# Tuning an antibody against a helix-turn-helix protein

A phenylalanine on a loop of the target, a helix-turn-helix domain-containing protein, lay against both chains of the starting antibody Fv. Around it stood hydrophobic and charged helical surfaces. All structures here were computed, and each reported effect came from a model's assessment of the predicted interface, with nothing measured.

Target sequence: MTLNDQLRHLPKFLTVREVADFTFCHDRTVRRWIRSGTLSALETPEGLRIPRRELRRFLGLQEAS

Starting antibody: VH: EVQLVQSGAEVKKPGASVKVSCKASGYTFTEGKMHWVRQAPGQGLEWIGGISISIGRTVYRRKFQGRVTMTADTSTSTVYMELSSLRSEDTAVYYCARDGRDTDFEVWGQGTLVTVSS VL: DVQVTQSPSSLSASVGDRVTITCRSSQSHLLYDGDNFLSWYLHKPGKAPQLLIYEVSDRASGVPDRFSGSGSGTDFTLTISSLQPEDFATYYCMQDYIMSYTFGQGTKVEIK

Predicted starting complex, target first:
Amino acid sequence: MTLNDQLRHLPKFLTVREVADFTFCHDRTVRRWIRSGTLSALETPEGLRIPRRELRRFLGLQEAS
Amino acid sequence: EVQLVQSGAEVKKPGASVKVSCKASGYTFTEGKMHWVRQAPGQGLEWIGGISISIGRTVYRRKFQGRVTMTADTSTSTVYMELSSLRSEDTAVYYCARDGRDTDFEVWGQGTLVTVSS
Amino acid sequence: DVQVTQSPSSLSASVGDRVTITCRSSQSHLLYDGDNFLSWYLHKPGKAPQLLIYEVSDRASGVPDRFSGSGSGTDFTLTISSLQPEDFATYYCMQDYIMSYTFGQGTKVEIK
């Protein structure tokens, strides 16, 4: 299963934990990416949310149309 | 108390496969990642790959790609590593290790000796 | 591929000595905003490895304060301020990069 195939099974908006689980890194690393602006996230009352499209861009993967 | 308990030692012939189990207890199994690390005689530690339990995502070191498969069974809180097309160079102690959210490999299994000989 | 080289490969020391082990990566671990992806492990024959230091300088739970880590960029150091009898072991650094983990070749610390 390709990385793109695995991505499409994720929610359209991901939590910091979900991004960390997918990228095999830690929550604090994902928060640092967001703080530095290299990974875009939405601030919501329930916390940070990362669009799946943004994660795909961050990983350098091409969108399927 | 967090524990990882691995299956027992294995002796295999070249060309066979081995499947090592790692049973977890004392924490929420679906949180975090499980890694596999081996040490061949006279060699250092070598990372093989890992699985993110909650989403079933696997990542393998390139040299093992195509020969290794990692799976998880949430009903038994057990992770498996299967290594195929075994060679004498695969003789090693194989460890599972739990990756916490904020730490690296904090908890390790006791190790499983796999011996590959004719 | 990232290569991780430890030095020395082995050393002899006495109880009470200050011991310094270095780890050099072929690529920088600083990915945006100072992120560091390096940890240190202790390994004795017949036992599972033990995490000592994560994220360059943070001690794992239960690890004595004689163990300290430092470094940045490609160069990292584990220091044992006063070697104890239980510290004779092989030490490994590990670089974790996105979706990749690499151990150094190890440093054996032996009693003089």

H: and L: mark the antibody's heavy and light chains, and unprefixed residues belong to the target. Numbering runs sequentially along each chain.

## Step 1: Leucine in place of H:Ile55

In CDR-H2, H:Ile55 rested against Leu10, Asp21 and Phe22. With leucine there, predicted affinity held steady, and the starting design remained the current lead. Leucine reached the same residues, probably because it offered similar hydrophobic bulk.

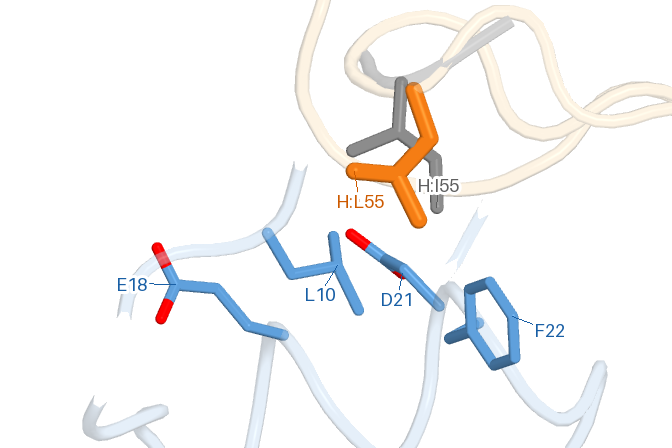
Leucine (orange) in place of H:Ile55 (gray), with target residues Leu10, Asp21 and Phe22 (blue). Here and below, any dashes link polar atoms that lie close in one sampled model; the text goes by what most predictions agree on, which may be fewer bonds.

## Step 2: Glutamine in place of L:Phe37

The ring of L:Phe37, in CDR-L1, leaned on Thr29. Glutamine was computed to be favorable for binding and was carried forward. It hydrogen-bonded to Thr29, suggesting that this small polar residue preferred a polar partner.

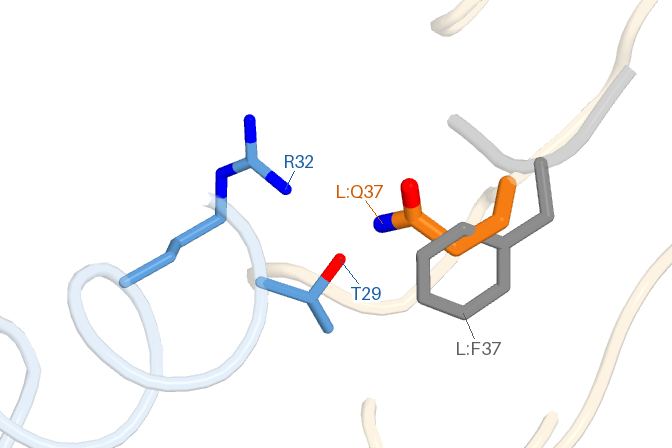
Glutamine in place of L:Phe37, with Thr29 and Arg32.

## Step 3: Phenylalanine in place of H:Arg57, serine in place of L:Asp96

H:Arg57, in CDR-H2, touched Phe22 and hydrogen-bonded to its backbone and to Gln6, while L:Asp96, in CDR-L3, grazed His26. Under these substitutions, modelled affinity moved sharply upward, and both entered the current lead.

The phenylalanine settled against Leu3, Gln6, Phe22 and Phe24, whereas the serine made no lasting contact. A ring plausibly suited this largely hydrophobic patch, but neither substitution was tested alone.

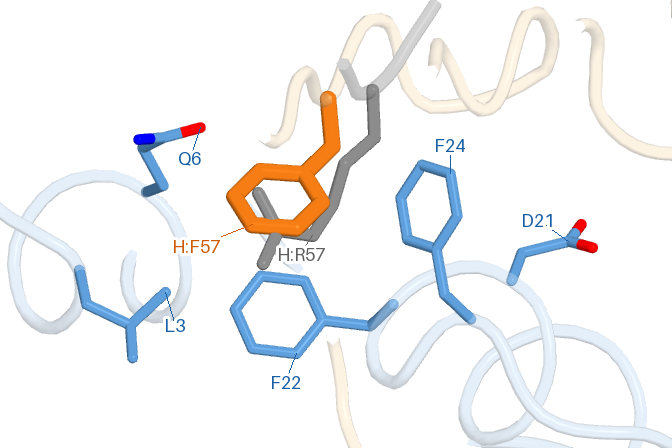
Phenylalanine in place of H:Arg57, with Leu3, Gln6, Phe22 and Phe24.

## Step 4: Threonine in place of H:Asp102

H:Asp102, in CDR-H3, lay against Arg28 and hydrogen-bonded to that residue's backbone, while its own backbone bonded to His26. The threonine variant was a weaker predicted binder than the current lead and was dropped. Only a glancing contact with His26 remained at this position, perhaps because the branched side chain shifted the loop.

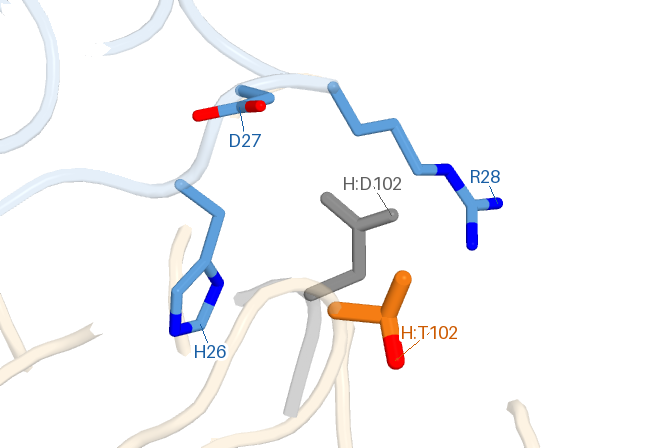
Threonine in place of H:Asp102, with His26, Asp27 and Arg28.

## Step 5: Histidine in place of H:Thr103, tyrosine in place of L:Asp58

The backbone of H:Thr103, in CDR-H3, hydrogen-bonded to His26, and L:Asp58, in CDR-L2, formed a salt bridge with Arg28. When the binder carried both substitutions, expected affinity fell steeply, and neither was kept. Histidine only brushed His26, and tyrosine found no stable partner. Either loss could have been responsible.

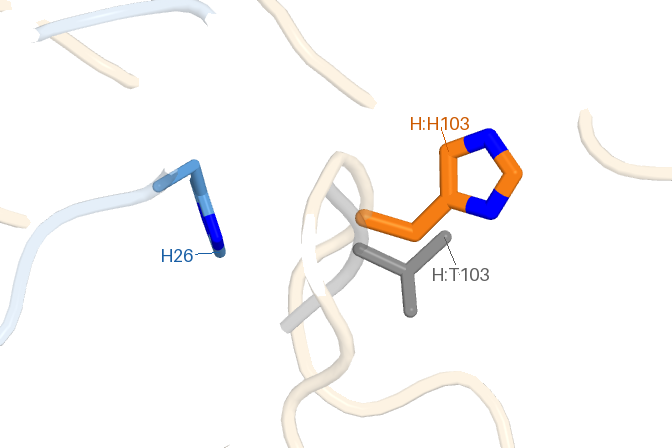
Histidine in place of H:Thr103, with His26.

## Step 6: Arginine in place of H:Ser52

H:Ser52, in CDR-H2, nestled against Asp21 and Phe24 and hydrogen-bonded to the Asp21 backbone. Arginine was predicted to be highly unfavorable for binding and was set aside. The complex could not be modelled reliably, so crowding by the long side chain was only a plausible explanation.

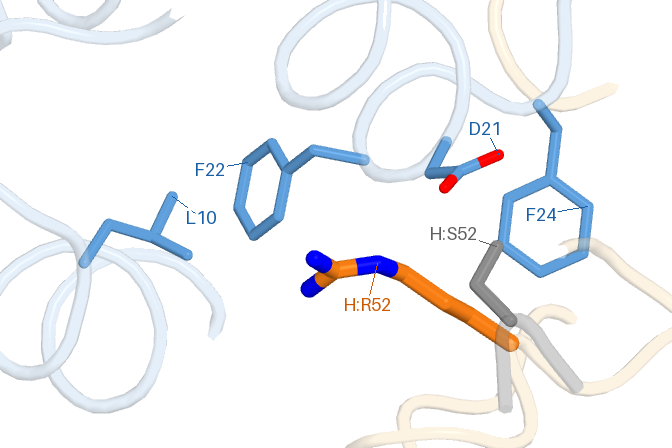
Arginine in place of H:Ser52, with Asp21, Phe22 and Phe24.

## Step 7: Threonine in place of H:Ile55

In the current lead, H:Ile55 touched Leu10, Asp21 and Phe22. Under threonine, computed affinity moved far downward, so isoleucine stayed. Threonine held no lasting contact, and H:Phe57 slipped off Leu3 and Phe24. Since leucine had been tolerated, the position seemed to need a sizeable nonpolar side chain.

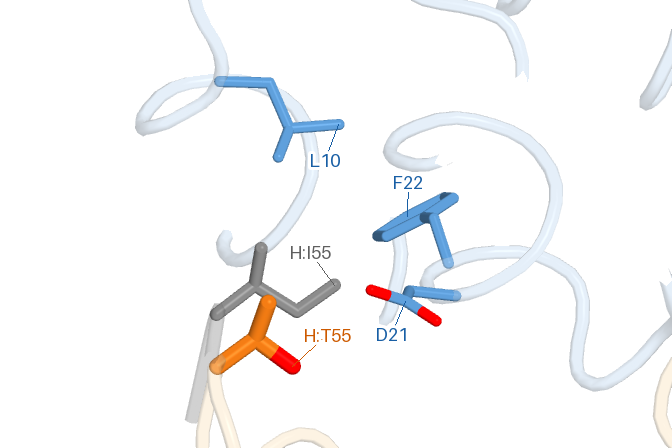
Threonine in place of H:Ile55, with Leu10, Asp21 and Phe22.

## Step 8: Serine in place of L:Asp35

L:Asp35, in CDR-L1, formed a salt bridge with Arg32. The serine variant was about level with the current lead in predicted binding and was not adopted. Serine merely skimmed Thr29 and Arg32, so the bridge appeared dispensable.

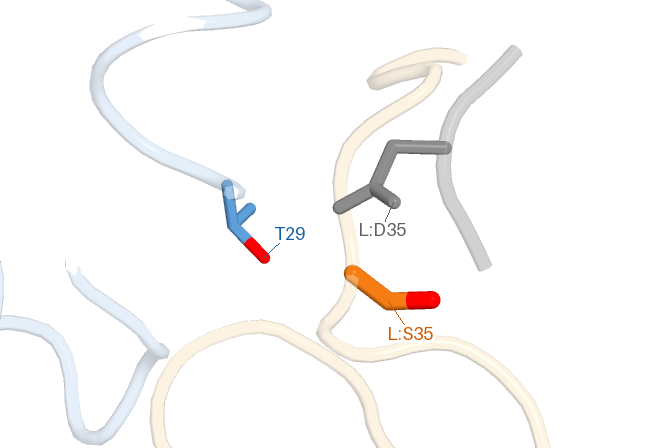
Serine in place of L:Asp35, with Thr29 and the earlier binder overlaid on the new pose.

## Step 9: Tyrosine in place of H:Phe57

H:Phe57 covered Leu3, Gln6, Phe22 and Phe24. With tyrosine there, modelled affinity fell, and phenylalanine was retained. Tyrosine kept those contacts and added a hydrogen bond to Gln6, while H:Arg101 lost its packing against Asp27. The local contacts did not explain the decline, though stripping water from a hydroxyl can cost more than a new bond repays.

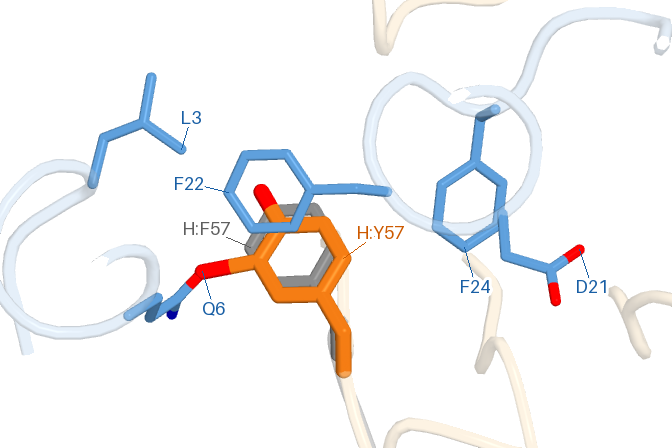
Tyrosine in place of H:Phe57, with Leu3, Gln6, Phe22 and Phe24.

## Step 10: Tryptophan in place of H:Lys33, isoleucine in place of L:Asp33

H:Lys33, in CDR-H1, formed a salt bridge with Asp21, lay along Phe24 and hydrogen-bonded to the Cys25 backbone. L:Asp33, in CDR-L1, touched Arg32. The pair of substitutions was computed to be very unfavorable for binding and was discarded. No trustworthy arrangement emerged. Trading a charge for a bulky ring may have hurt, but the two effects could not be separated.

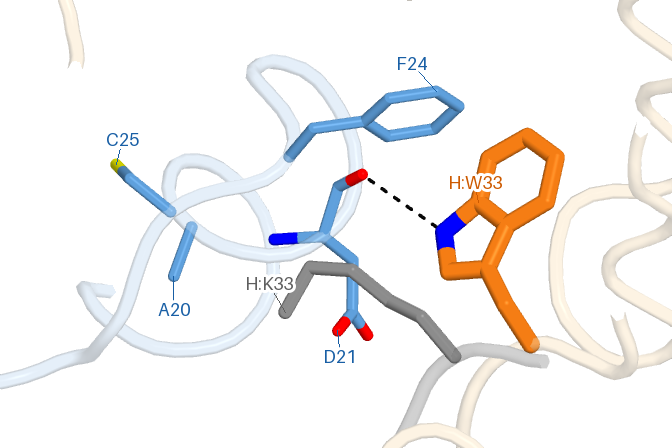
Tryptophan in place of H:Lys33, with Asp21, Phe24 and Cys25.

## Step 11: Glutamine in place of L:Asp33

L:Asp33 still rested on Arg32. Under glutamine, predicted affinity hardly moved, and the current lead stood. Glutamine made no persistent contact, suggesting that the aspartate had contributed little.

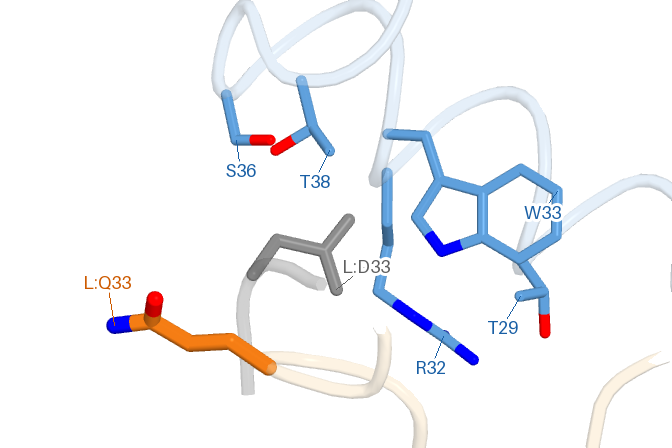
Glutamine in place of L:Asp33, with Arg32, Trp33 and Ser36.

## Step 12: Glutamate in place of L:Tyr101

L:Tyr101, in CDR-L3, pressed against Phe24 and hydrogen-bonded to its backbone. The glutamate variant was much like the current lead in computed binding and was not kept. Glutamate scarcely reached Phe24, and the contacts did not reveal why this cost so little.

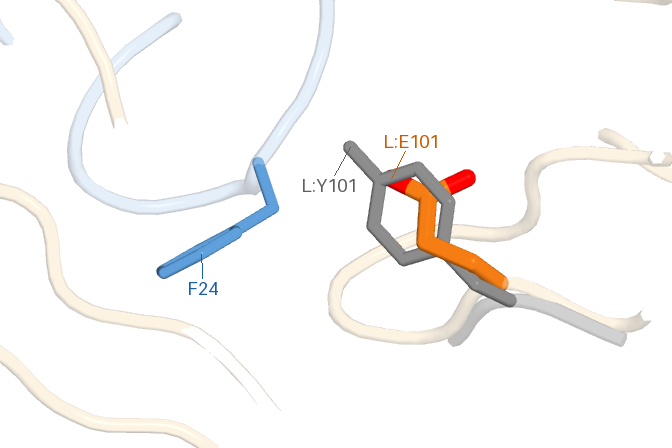
Glutamate in place of L:Tyr101, with Phe24.

## Step 13: Glycine in place of H:Lys33

H:Lys33 spanned Asp21, Phe24 and the Cys25 backbone. When the binder carried glycine, expected affinity dropped sharply, so lysine stayed. Glycine made no stable contact, and a new salt bridge from H:Arg101 to Asp21 apparently could not compensate. Lysine's slender reach and charged tip, which tryptophan also lacked, probably mattered.

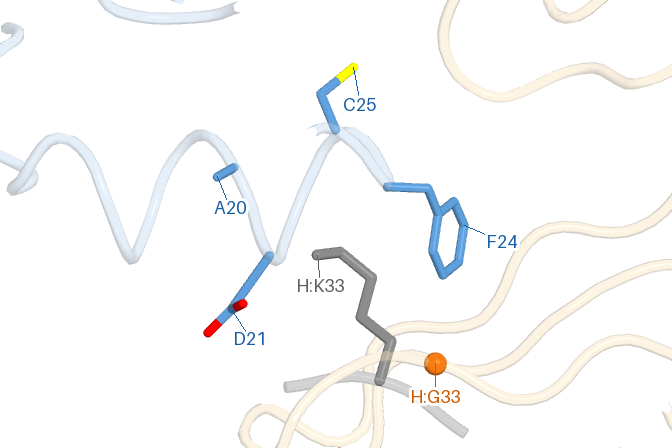
Glycine in place of H:Lys33, with Asp21, Phe24 and Cys25.

## Step 14: Tyrosine in place of H:Gly32

H:Gly32, in CDR-H1, had no regular contact with the target. Tyrosine was predicted to be favorable for binding and joined the current lead.

It had no regular contact either, but H:Arg101 gained a salt bridge with Asp21 and a hydrogen bond to the Arg17 backbone. Replacing a flexible glycine may have steadied the neighboring loops.

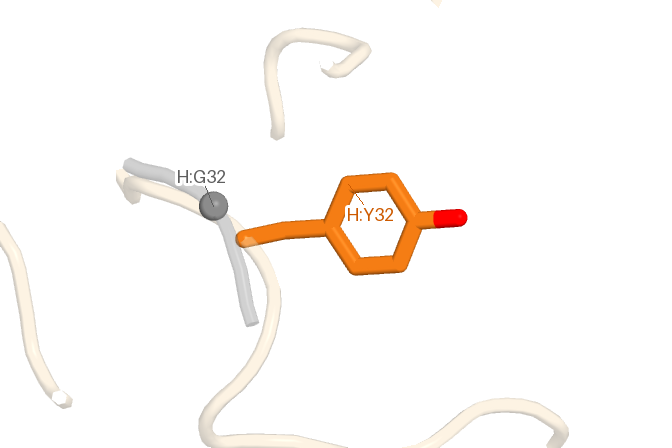
Tyrosine in place of H:Gly32, with no target residue near enough to show.

## Step 15: Valine in place of H:Ile51, tyrosine in place of H:Asp104

H:Ile51, in CDR-H2, grazed Phe24, and H:Asp104, in CDR-H3, hydrogen-bonded to His26. Under both substitutions, modelled affinity moved steeply downward, and the pair was rejected. Valine still grazed Phe24, but tyrosine lost His26, and H:Arg101 lost its bonds to the Arg17 and Asp27 backbones. These changes suggested a disturbed CDR-H3 without isolating the cause.

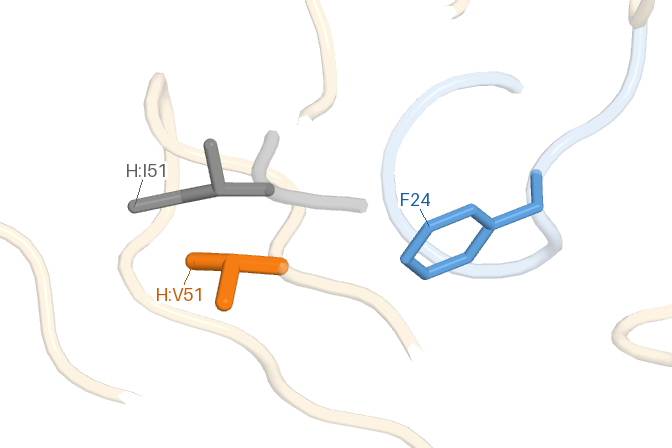
Valine in place of H:Ile51, with Phe24.

## Step 16: Lysine in place of H:Asp104

Here H:Asp104, the hydrogen-bond partner of His26, changed alone. The lysine variant was a far weaker predicted binder than the current lead and was dropped. Lysine only brushed Phe24, and H:Arg101 lost polar links to Arg17, Asp21 and Asp27. The short acidic side chain probably both engaged His26 and positioned the loop, as neither lysine nor tyrosine seemed to do.

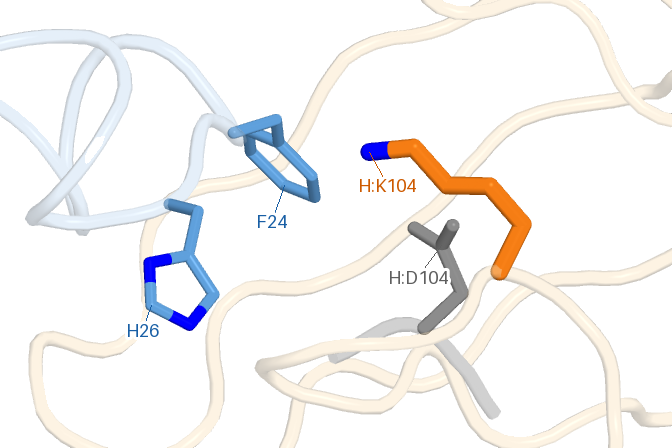
Lysine in place of H:Asp104, with Phe24 and His26.

## What the predictions favored

The best design overall: VH: EVQLVQSGAEVKKPGASVKVSCKASGYTFTEYKMHWVRQAPGQGLEWIGGISISIGFTVYRRKFQGRVTMTADTSTSTVYMELSSLRSEDTAVYYCARDGRDTDFEVWGQGTLVTVSS VL: DVQVTQSPSSLSASVGDRVTITCRSSQSHLLYDGDNQLSWYLHKPGKAPQLLIYEVSDRASGVPDRFSGSGSGTDFTLTISSLQPEDFATYYCMQSYIMSYTFGQGTKVEIK

It carried L:Gln37, H:Phe57, L:Ser96 and H:Tyr32, and was predicted to bind far better than the start, through a confidently modelled interface.

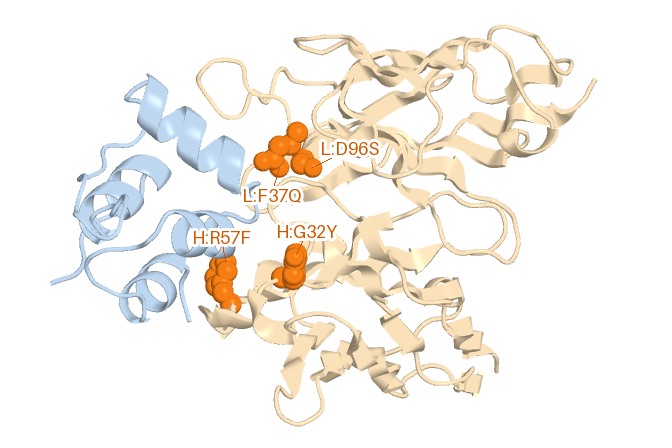
The final complex, with the target pale blue, the binder pale orange and the substituted side chains as orange spheres.

Around Phe22 and Phe24, the predictions favored nonpolar bulk: isoleucine or leucine at H:55, and phenylalanine over tyrosine at H:57. Beside Asp21, they favored long, positive H:Lys33 and small H:Ser52. From His26 to Thr29, they preferred polar partners, namely H:Asp102, H:Asp104 and L:Gln37, with H:Tyr32 apparently helping indirectly.

L:Asp33, L:Asp35 and L:Tyr101 each tolerated a replacement. The predictions argued against putting a large charged residue at H:52, making H:55 small and polar, removing the lysine at H:33, or giving up the aspartates at H:102 and H:104.